# Substitutions in a nanobody against the mini-circle protein

The nanobody covers a surface of the mini-circle protein from Actinomycetes that is made of helices and adjoining loops, where aromatic and aliphatic side chains lie among polar and charged ones. All structures and binding outcomes here are computational estimates, and none has been measured.

Target sequence: MVRARIALIGLVRHLADVERIWFRQVMAGQDAPPHFWSTADRDAGFHGAVADPEIVAQAWRLWRAEIAFAEQVVADAPELDVIGRGSQRGQISLRWVLVHMVEEYARHNGHADLLRERIDSAVGE

Starting nanobody: EVQLVESGGGLVQAGESLRLSCAASGSTDGIYMMGWYRQPPGKQREGVAAIWVGGYTEYAESVKGRFAISKANAKNTVYLQMNSLRPEDTAVYYCKVELGFDEYWGQGTQVTVSS

Predicted starting complex, target first:
């Protein structure tokens, strides 16, 4: 039995936070808490993903906002080998982050439209 | 695949300190969050502290000011420094890491705080 797949909206909320962490926190050095994660509920991004139209619209809006920020980071970078402000080691490049994001989207076979849109943005610019 | 090895639990008196460690091995380059959770006797597992790859930290309200999470990226290791321990901190403590849509858990280490 294929496990019940994470609802698409839960996936979108999760990916918005993953984009936010890598581009806002690491590459741009912002104090950018995740939108949907908390210590009280490790699955808040997925468990809060209900069929409410307003929650659905919020998820897409936030994901698109994080994508727009990521694209601006890429556009402003002088080269792909710039180093983000990551944790103690500090050796995470924009190039690595971009490749990693492609891998993140590729891990989800059932979400081809989202994968295609993000891949085109991350790689094809 | 990520494997987690926890250490540092034990029995201590109220007011004392312990330091938990969790070493991650395997395919660790995509880890974006490492954290500590605990399960008190007869209760549900609850979050204690988390640290994101960008350095942002978050704590459960009950441990703020007493516990500190940190990580050593060169060792792929997360630490939980637990100061001013109280009997209500008694629990099995679990390390967790998040990578992509996967989560990996440690085996748990017992912390017992006697009054």
């Amino acid at each position: 039995m294929v496990r019940a797949r994470i609802a698409l909206i839960g996936l979108v909320r999760h990916l918005a936070d993953v984009e936010r962490i890598w581009f806002r926190q690491v590459m741009a050095g912002q104090d950018a808490p995740p939108h949907f994660w908390s210590t009280a509920d490790r699955d808040a991004g997925f468990h809060g993903a209900v069929a409410d139209p307003e929650i659905v619209a919020q998820a897409w809006r936030l994901w698109r906002a994080e994508i727009a920020f990521a694209e601006q980071v890429v556009a402003d970078a002088p080269e792909l080998d710039v180093i983000g402000r990551g944790s103690q080691r500090g050796q995470i490049s924009l190039r690595w982050v971009l490749v990693h994001m492609v891998e993140e989207y590729a891990r989800h076979n059932g979400h081809a439209d989202l994968l295609r849109e993000r891949i085109d943005s991350a790689v094809g610019e | 695949e990520v494997q987690l090895v926890e250490s540092g639990g034990g029995l201590v008196q109220a007011g004392e300190s312990l330091r938990l460690s969790c070493a991650a091995s395997g395919s660790t380059d995509g880890i974006y969050m490492m954290g500590w959770y605990r399960q008190p006797p007869g209760k549900q597992r609850e979050g204690v502290a988390a640290i994101w790859v960008g350095g942002y930290t978050e704590y459960a309200e009950s441990v703020k000011g007493r516990f500190a999470i940190s990580k050593a990226n060169a060792k792929n290791t997360v630490y939980l420094q637990m100061n001013s321990l109280r009997p209500e901190d008694t629990a099995v403590y679990y390390c967790k890491v998040e990578l992509g849509f996967d989560e990996y858990w440690g085996q748990g280490t017992q912390v017992t705080v006697s009054s």

Numbering is sequential along each chain rather than by an antibody scheme. Each candidate is built on the best design so far and compared with it, and its substitutions, always in the binder, are carried forward only where stated.

## Gly100→Pro

Introducing Gly100→Pro in CDR3 produces little shift in predicted binding. Proline keeps the backbone hydrogen bond to target His14 and trades the one to Glu104 for packing against target Val18, His100 and Glu104. These changes may roughly cancel.

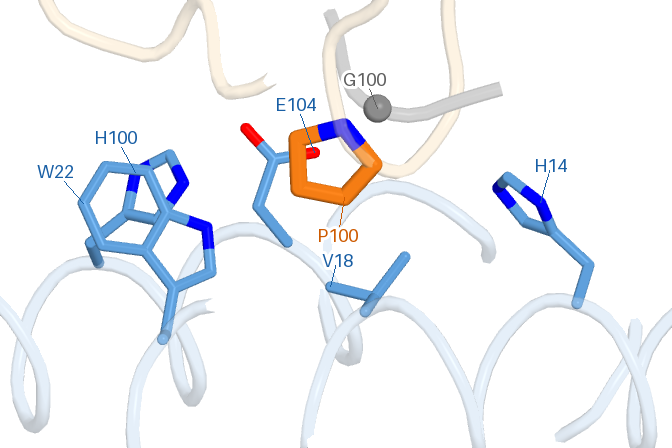
Gly100→Pro near target His14, Val18, His100 and Glu104, with the old side chain gray, the new one orange and target residues blue. Each close-up shows one of several predicted models, with close polar atoms joined by dashes; the discussion ignores those that don't recur across predictions.

## Phe101→Leu

For Phe101→Leu in CDR3, predicted binding is essentially flat. Leucine still touches target Leu11, His14 and His108 but no longer reaches Leu15 or Phe46, which suggests that a smaller hydrophobic group suffices in this pose.

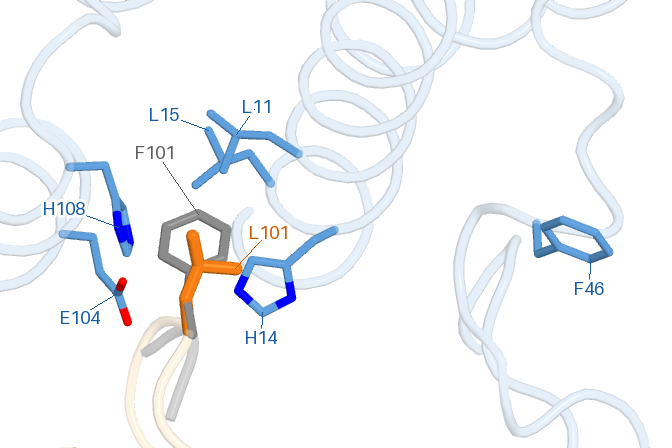
Phe101→Leu with target Leu11, His14, Leu15, Phe46 and His108.

## Gly54→Asn

Introduced into CDR2, Gly54→Asn severely compromises predicted affinity. The glycine only grazes target Gln25 and Val26, and the variant yields no reliable model of the complex, so the cause is unresolved.

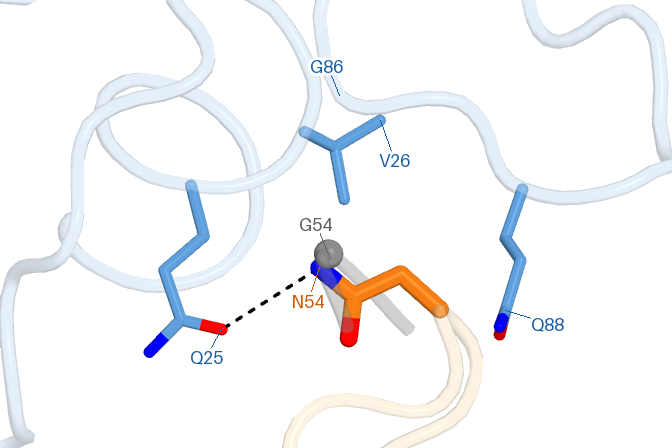
Gly54→Asn with target Gln25, Val26, Gly86 and Gln88.

## Glu98→Arg

Relative to the best design so far, Glu98→Arg sharply lowers predicted affinity. This CDR3 glutamate hardly contacts target Trp37, and the variant cannot be placed with confidence. Charge reversal near target Arg42 is a possible cause.

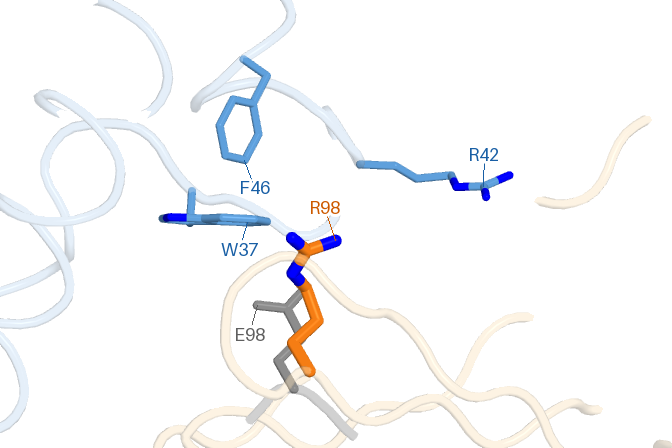
Glu98→Arg with target Trp37, Arg42 and Phe46.

## Glu58→Tyr

The prediction for Glu58→Tyr in CDR2 is better binding. Glutamate rests against target Trp37, and tyrosine keeps that contact while adding Thr39. An aromatic ring probably suits the tryptophan better than a carboxylate does. Although binder Gly100 loses its hydrogen bond to target Glu104, this candidate becomes the best design so far.

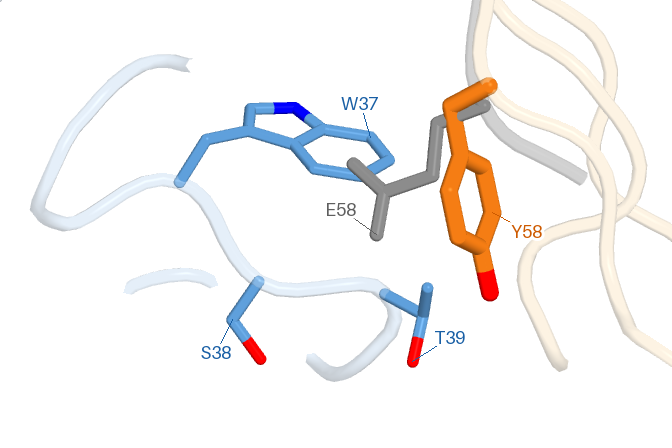
Glu58→Tyr with target Trp37, Ser38 and Thr39.

## Trp52→Gly

The Trp52→Gly variant is predicted to bind less tightly than the best design so far. The CDR2 tryptophan lies against target Ile21, Pro34 and Trp37, whereas glycine makes no persistent contact and presumably leaves this hydrophobic patch uncovered.

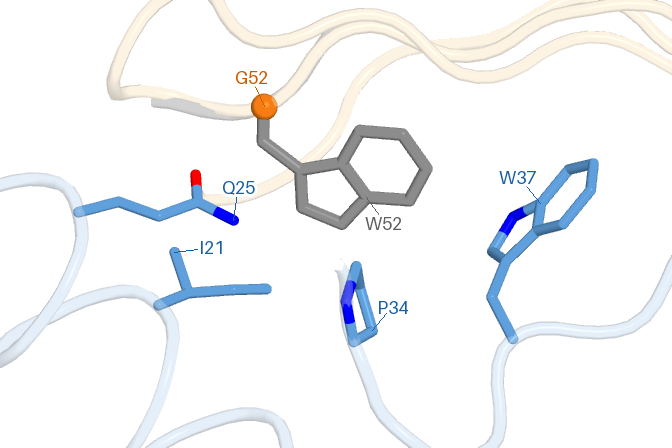
Trp52→Gly with target Ile21, Pro34 and Trp37.

## Trp52→Tyr

Introducing Trp52→Tyr brings an improvement in predicted binding. Tyrosine covers the same target residues, Ile21, Pro34 and Trp37, but the nanobody shifts. Framework Tyr37 now hydrogen-bonds to the backbone of target Trp37 and, with binder Arg45, contacts target Ala40, while binder Met33 leaves the tryptophan.

In the new pose, binder Tyr58 hydrogen-bonds to target Gln25, Asp31 and the Ala32 backbone, and lies against Pro33, Pro34 and Trp37. The smaller ring at position 52 may be what permits this seating. Tyr52 is carried forward with Tyr58.

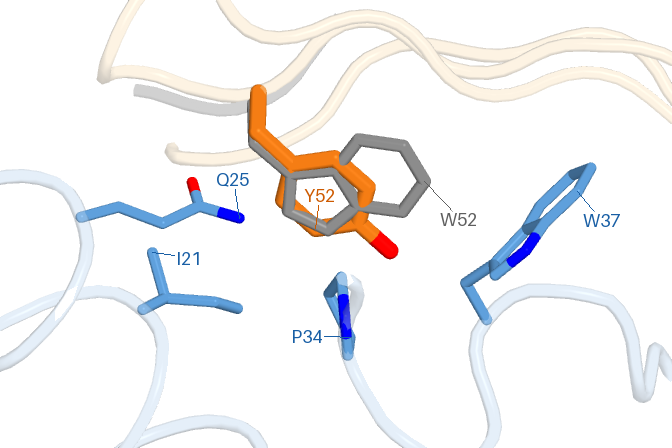
Trp52→Tyr with target Ile21, Gln25, Pro34 and Trp37.

## Tyr56→Phe

With Tyr56→Phe in CDR2, predicted binding stays about level. Hydrogen bonds to the backbone of target Gly29 and Gln30 disappear, but the ring packs against Gln25, Gly29, Gln30 and Asp31. The hydroxyl appears to offer little net benefit here.

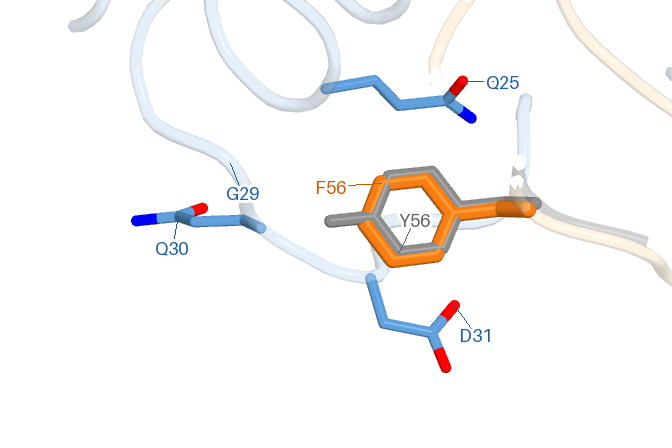
Tyr56→Phe with target Gln25, Gly29, Gln30 and Asp31.

## Tyr58→Asp

Placed in the binder, Tyr58→Asp greatly weakens predicted affinity. Aspartate touches only target Thr39, giving up the tyrosine's hydrogen bonds and ring packing, and the pose shifts at the cost of framework contacts. A short, acidic side chain seems unable to span the gap between target Asp31 and Trp37.

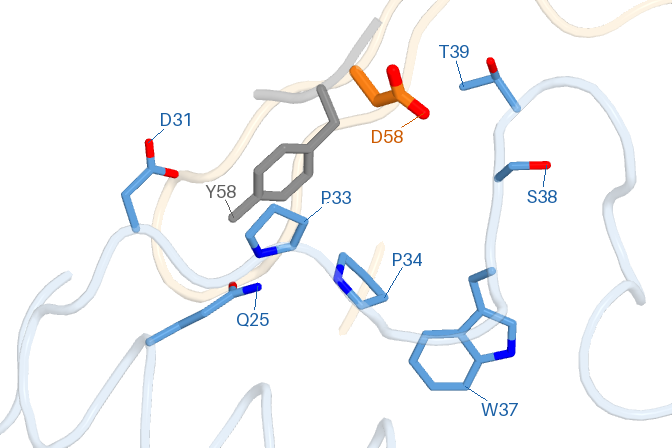
Tyr58→Asp with target Gln25, Asp31, Pro33, Pro34, Trp37 and Thr39.

## Gly54→Ser

Against the best design so far, Gly54→Ser lowers predicted affinity steeply. Glycine sits lightly against target Gln25, Val26, Gly86 and Gln88. As with asparagine, no dependable pose emerges, so contacts cannot explain the loss.

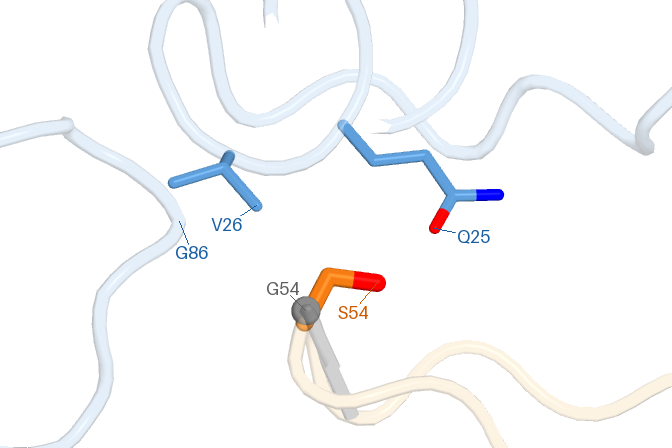
Gly54→Ser laid onto the earlier design's pose, with target Gln25, Val26 and Gly86.

## Tyr32→Arg

The prediction for Tyr32→Arg in CDR1 is far worse binding. Tyrosine packs against target Ile21 and Trp22, and the arginine variant has no trustworthy pose. A flexible, charged side chain is probably a poor match for this nonpolar helix face.

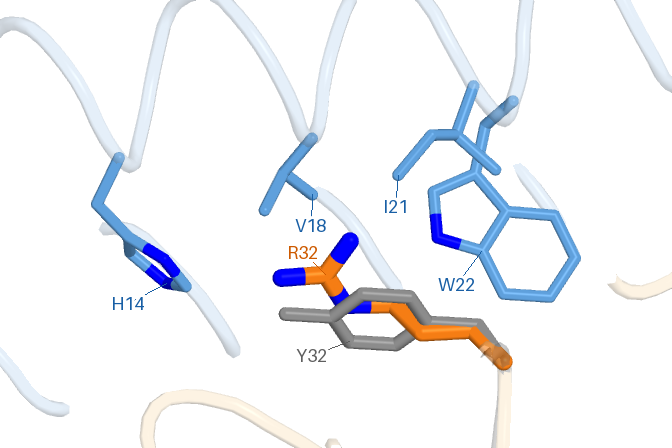
Tyr32→Arg laid onto the earlier design's pose, with target Val18, Ile21 and Trp22.

## Tyr58→Phe and Lys96→Arg

The variant combining Tyr58→Phe and Lys96→Arg is expected to bind much less tightly than the best design so far. Phe58 retains target Pro33 and Trp37 but loses Pro34 and the tyrosine's hydrogen bonds. In CDR3, Lys96 only brushes target Thr39 and Ala40, whereas Arg96 presses against the like-charged target Arg42. Either change could be responsible.

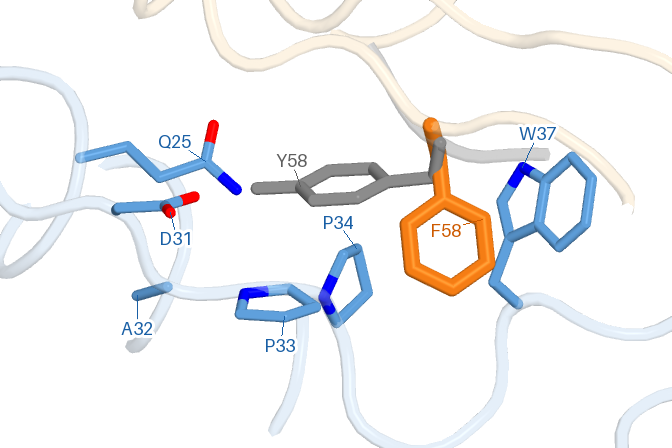
Tyr58→Phe with target Gln25, Asp31, Ala32, Pro33, Pro34 and Trp37.

## Gly100→Leu

Introducing Gly100→Leu leads to a decline in predicted binding. Leucine gains contact with target Trp22 and His100 but loses the backbone hydrogen bond to His14, and binder Phe101 also leaves that histidine. Since proline was tolerated in the starting design, the greater bulk of leucine may be disturbing CDR3.

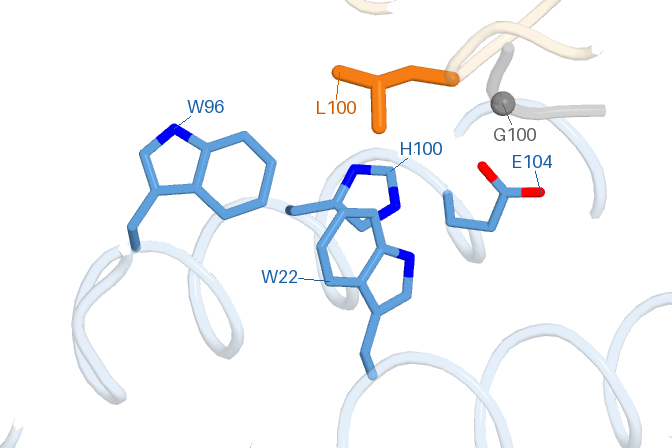
Gly100→Leu with target Trp22, Trp96, His100 and Glu104.

## Tyr52→Trp and Tyr58→Gln

For Tyr52→Trp together with Tyr58→Gln, predicted binding is down. Trp52 contacts the same residues as the tyrosine, but Gln58 merely skims target Trp37, Ser38 and Thr39. The pose shifts, and the framework loses its contacts with target Ala40. This candidate removes the tyrosines favored earlier, and the loss cannot be apportioned between them.

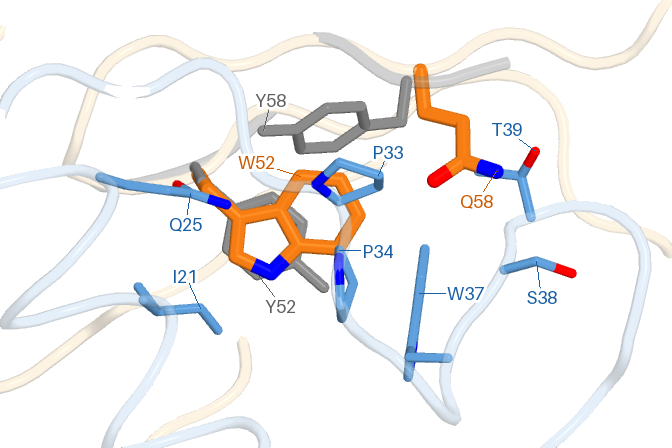
Tyr52→Trp and Tyr58→Gln with target Ile21, Gln25, Pro33, Pro34 and Trp37.

## Gly54→Thr and Tyr56→Phe

Introduced together, Gly54→Thr and Tyr56→Phe improve predicted affinity. Where glycine made only glancing contact, Thr54 hydrogen-bonds to target Gln25, packs against Gln25, Val26 and Gly86, and makes a backbone hydrogen bond to Gln88. Phe56 again trades hydrogen bonds for packing along the target loop from Gly29 to Asp31. Binder Phe101 gains target His100, Glu103 and Arg107, while binder Gly100 loses its bond to His14.

Phe56 alone was neutral, which points to threonine or to the combination. Serine and asparagine fared badly alongside Tyr56, so the difference could lie in threonine's methyl group, the neighboring ring or both. The pair is carried forward.

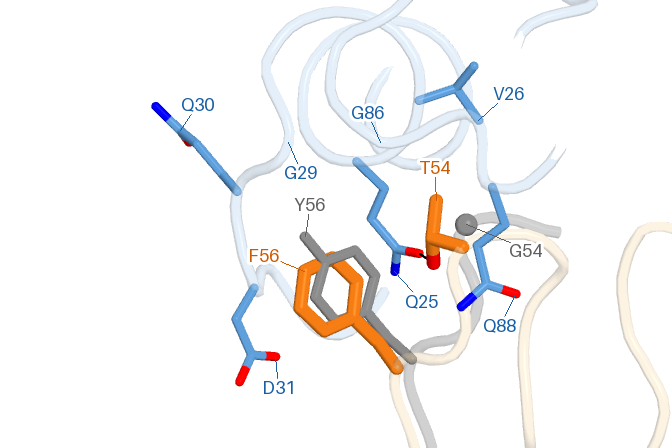
Gly54→Thr and Tyr56→Phe with target Gln25, Val26, Gly29, Gln30, Asp31, Gly86 and Gln88.

## Tyr32→Gln and Tyr52→Lys

Compared with the best design so far, Tyr32→Gln with Tyr52→Lys drastically lowers predicted affinity, and no credible pose results. The tyrosines had covered target Ile21, with Tyr32 also reaching Trp22 and Tyr52 reaching Pro34. Polar replacements probably suit this patch poorly, though their effects are not separated.

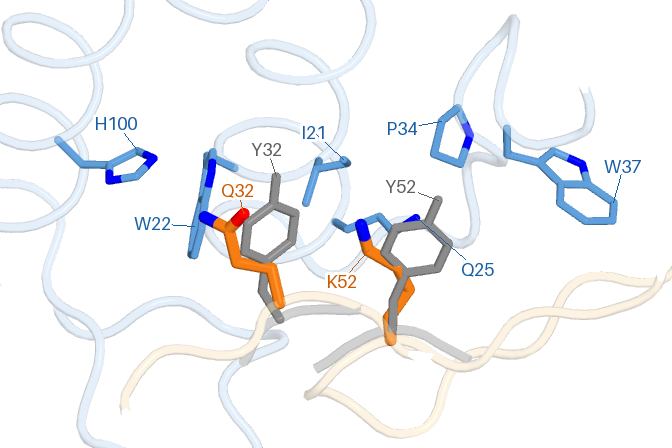
Tyr32→Gln and Tyr52→Lys laid onto the earlier design's pose, with target Ile21, Trp22 and Pro34.

## Phe56→Tyr

The prediction for Phe56→Tyr is worse binding. The ring leaves the target loop from Gly29 to Asp31, contacting Gln25 and Gln88 and hydrogen-bonding to the Gly86 backbone. As the pose shifts, binder Thr54 loses its hydrogen bond to target Gln25 and binder Tyr52 leaves Ile21. The hydroxyl that made little difference with Gly54 is unfavorable with Thr54, suggesting that these positions are coupled.

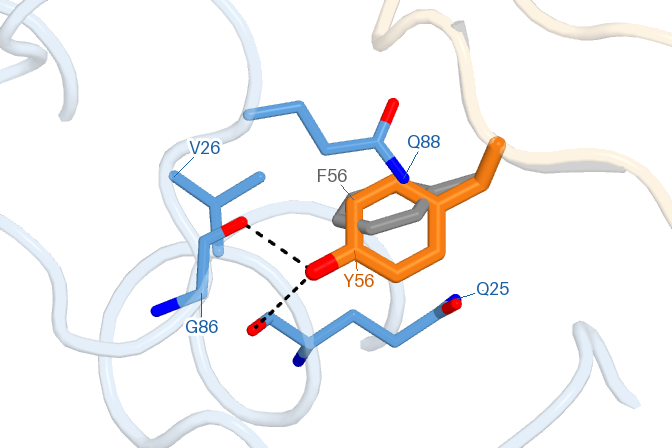
Phe56→Tyr with target Gln25, Val26, Gly86 and Gln88, the old binder laid onto the new pose.

## The resulting design

The best design overall carries Trp52→Tyr, Gly54→Thr, Tyr56→Phe and Glu58→Tyr, all in CDR2. Its interface is modelled with confidence, and it is predicted to bind far better than the starting nanobody.

Final sequence: EVQLVESGGGLVQAGESLRLSCAASGSTDGIYMMGWYRQPPGKQREGVAAIYVTGFTYYAESVKGRFAISKANAKNTVYLQMNSLRPEDTAVYYCKVELGFDEYWGQGTQVTVSS

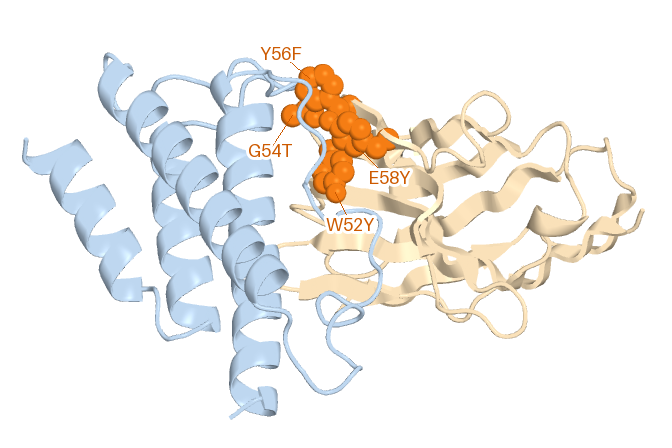
The whole final complex, with the target pale blue, the binder pale orange and the side chains that differ from the start as orange spheres.

## What the target wants from a binder

The predictions favor aromatic cover for the target's hydrophobic patch: binder Tyr32 on Ile21 and Trp22, and binder Tyr52 on Ile21 and Pro34. At binder position 58 they favor tyrosine, whose ring lies on target Pro33, Pro34 and Trp37 while its hydroxyl can reach Gln25 and Asp31. Around target Gln25 and Val26, they favor binder Thr54 paired with Phe56.

In the final model, the framework supports this core through Tyr37, Arg45, Gly47 and Trp105, which meet the target loop from Trp37 to Ala40. In CDR3, Phe101 lies on the target helix from His100 to Arg107, and Asp102 forms a salt bridge with that arginine.

The predictions disfavor replacing the binder's rings at 32, 52 and 58 with small or nonaromatic polar residues, as well as leucine at 100, tyrosine at 56 alongside Thr54, and serine or asparagine at 54 alongside Tyr56. More tentatively, they argue against placing arginine near target Arg42.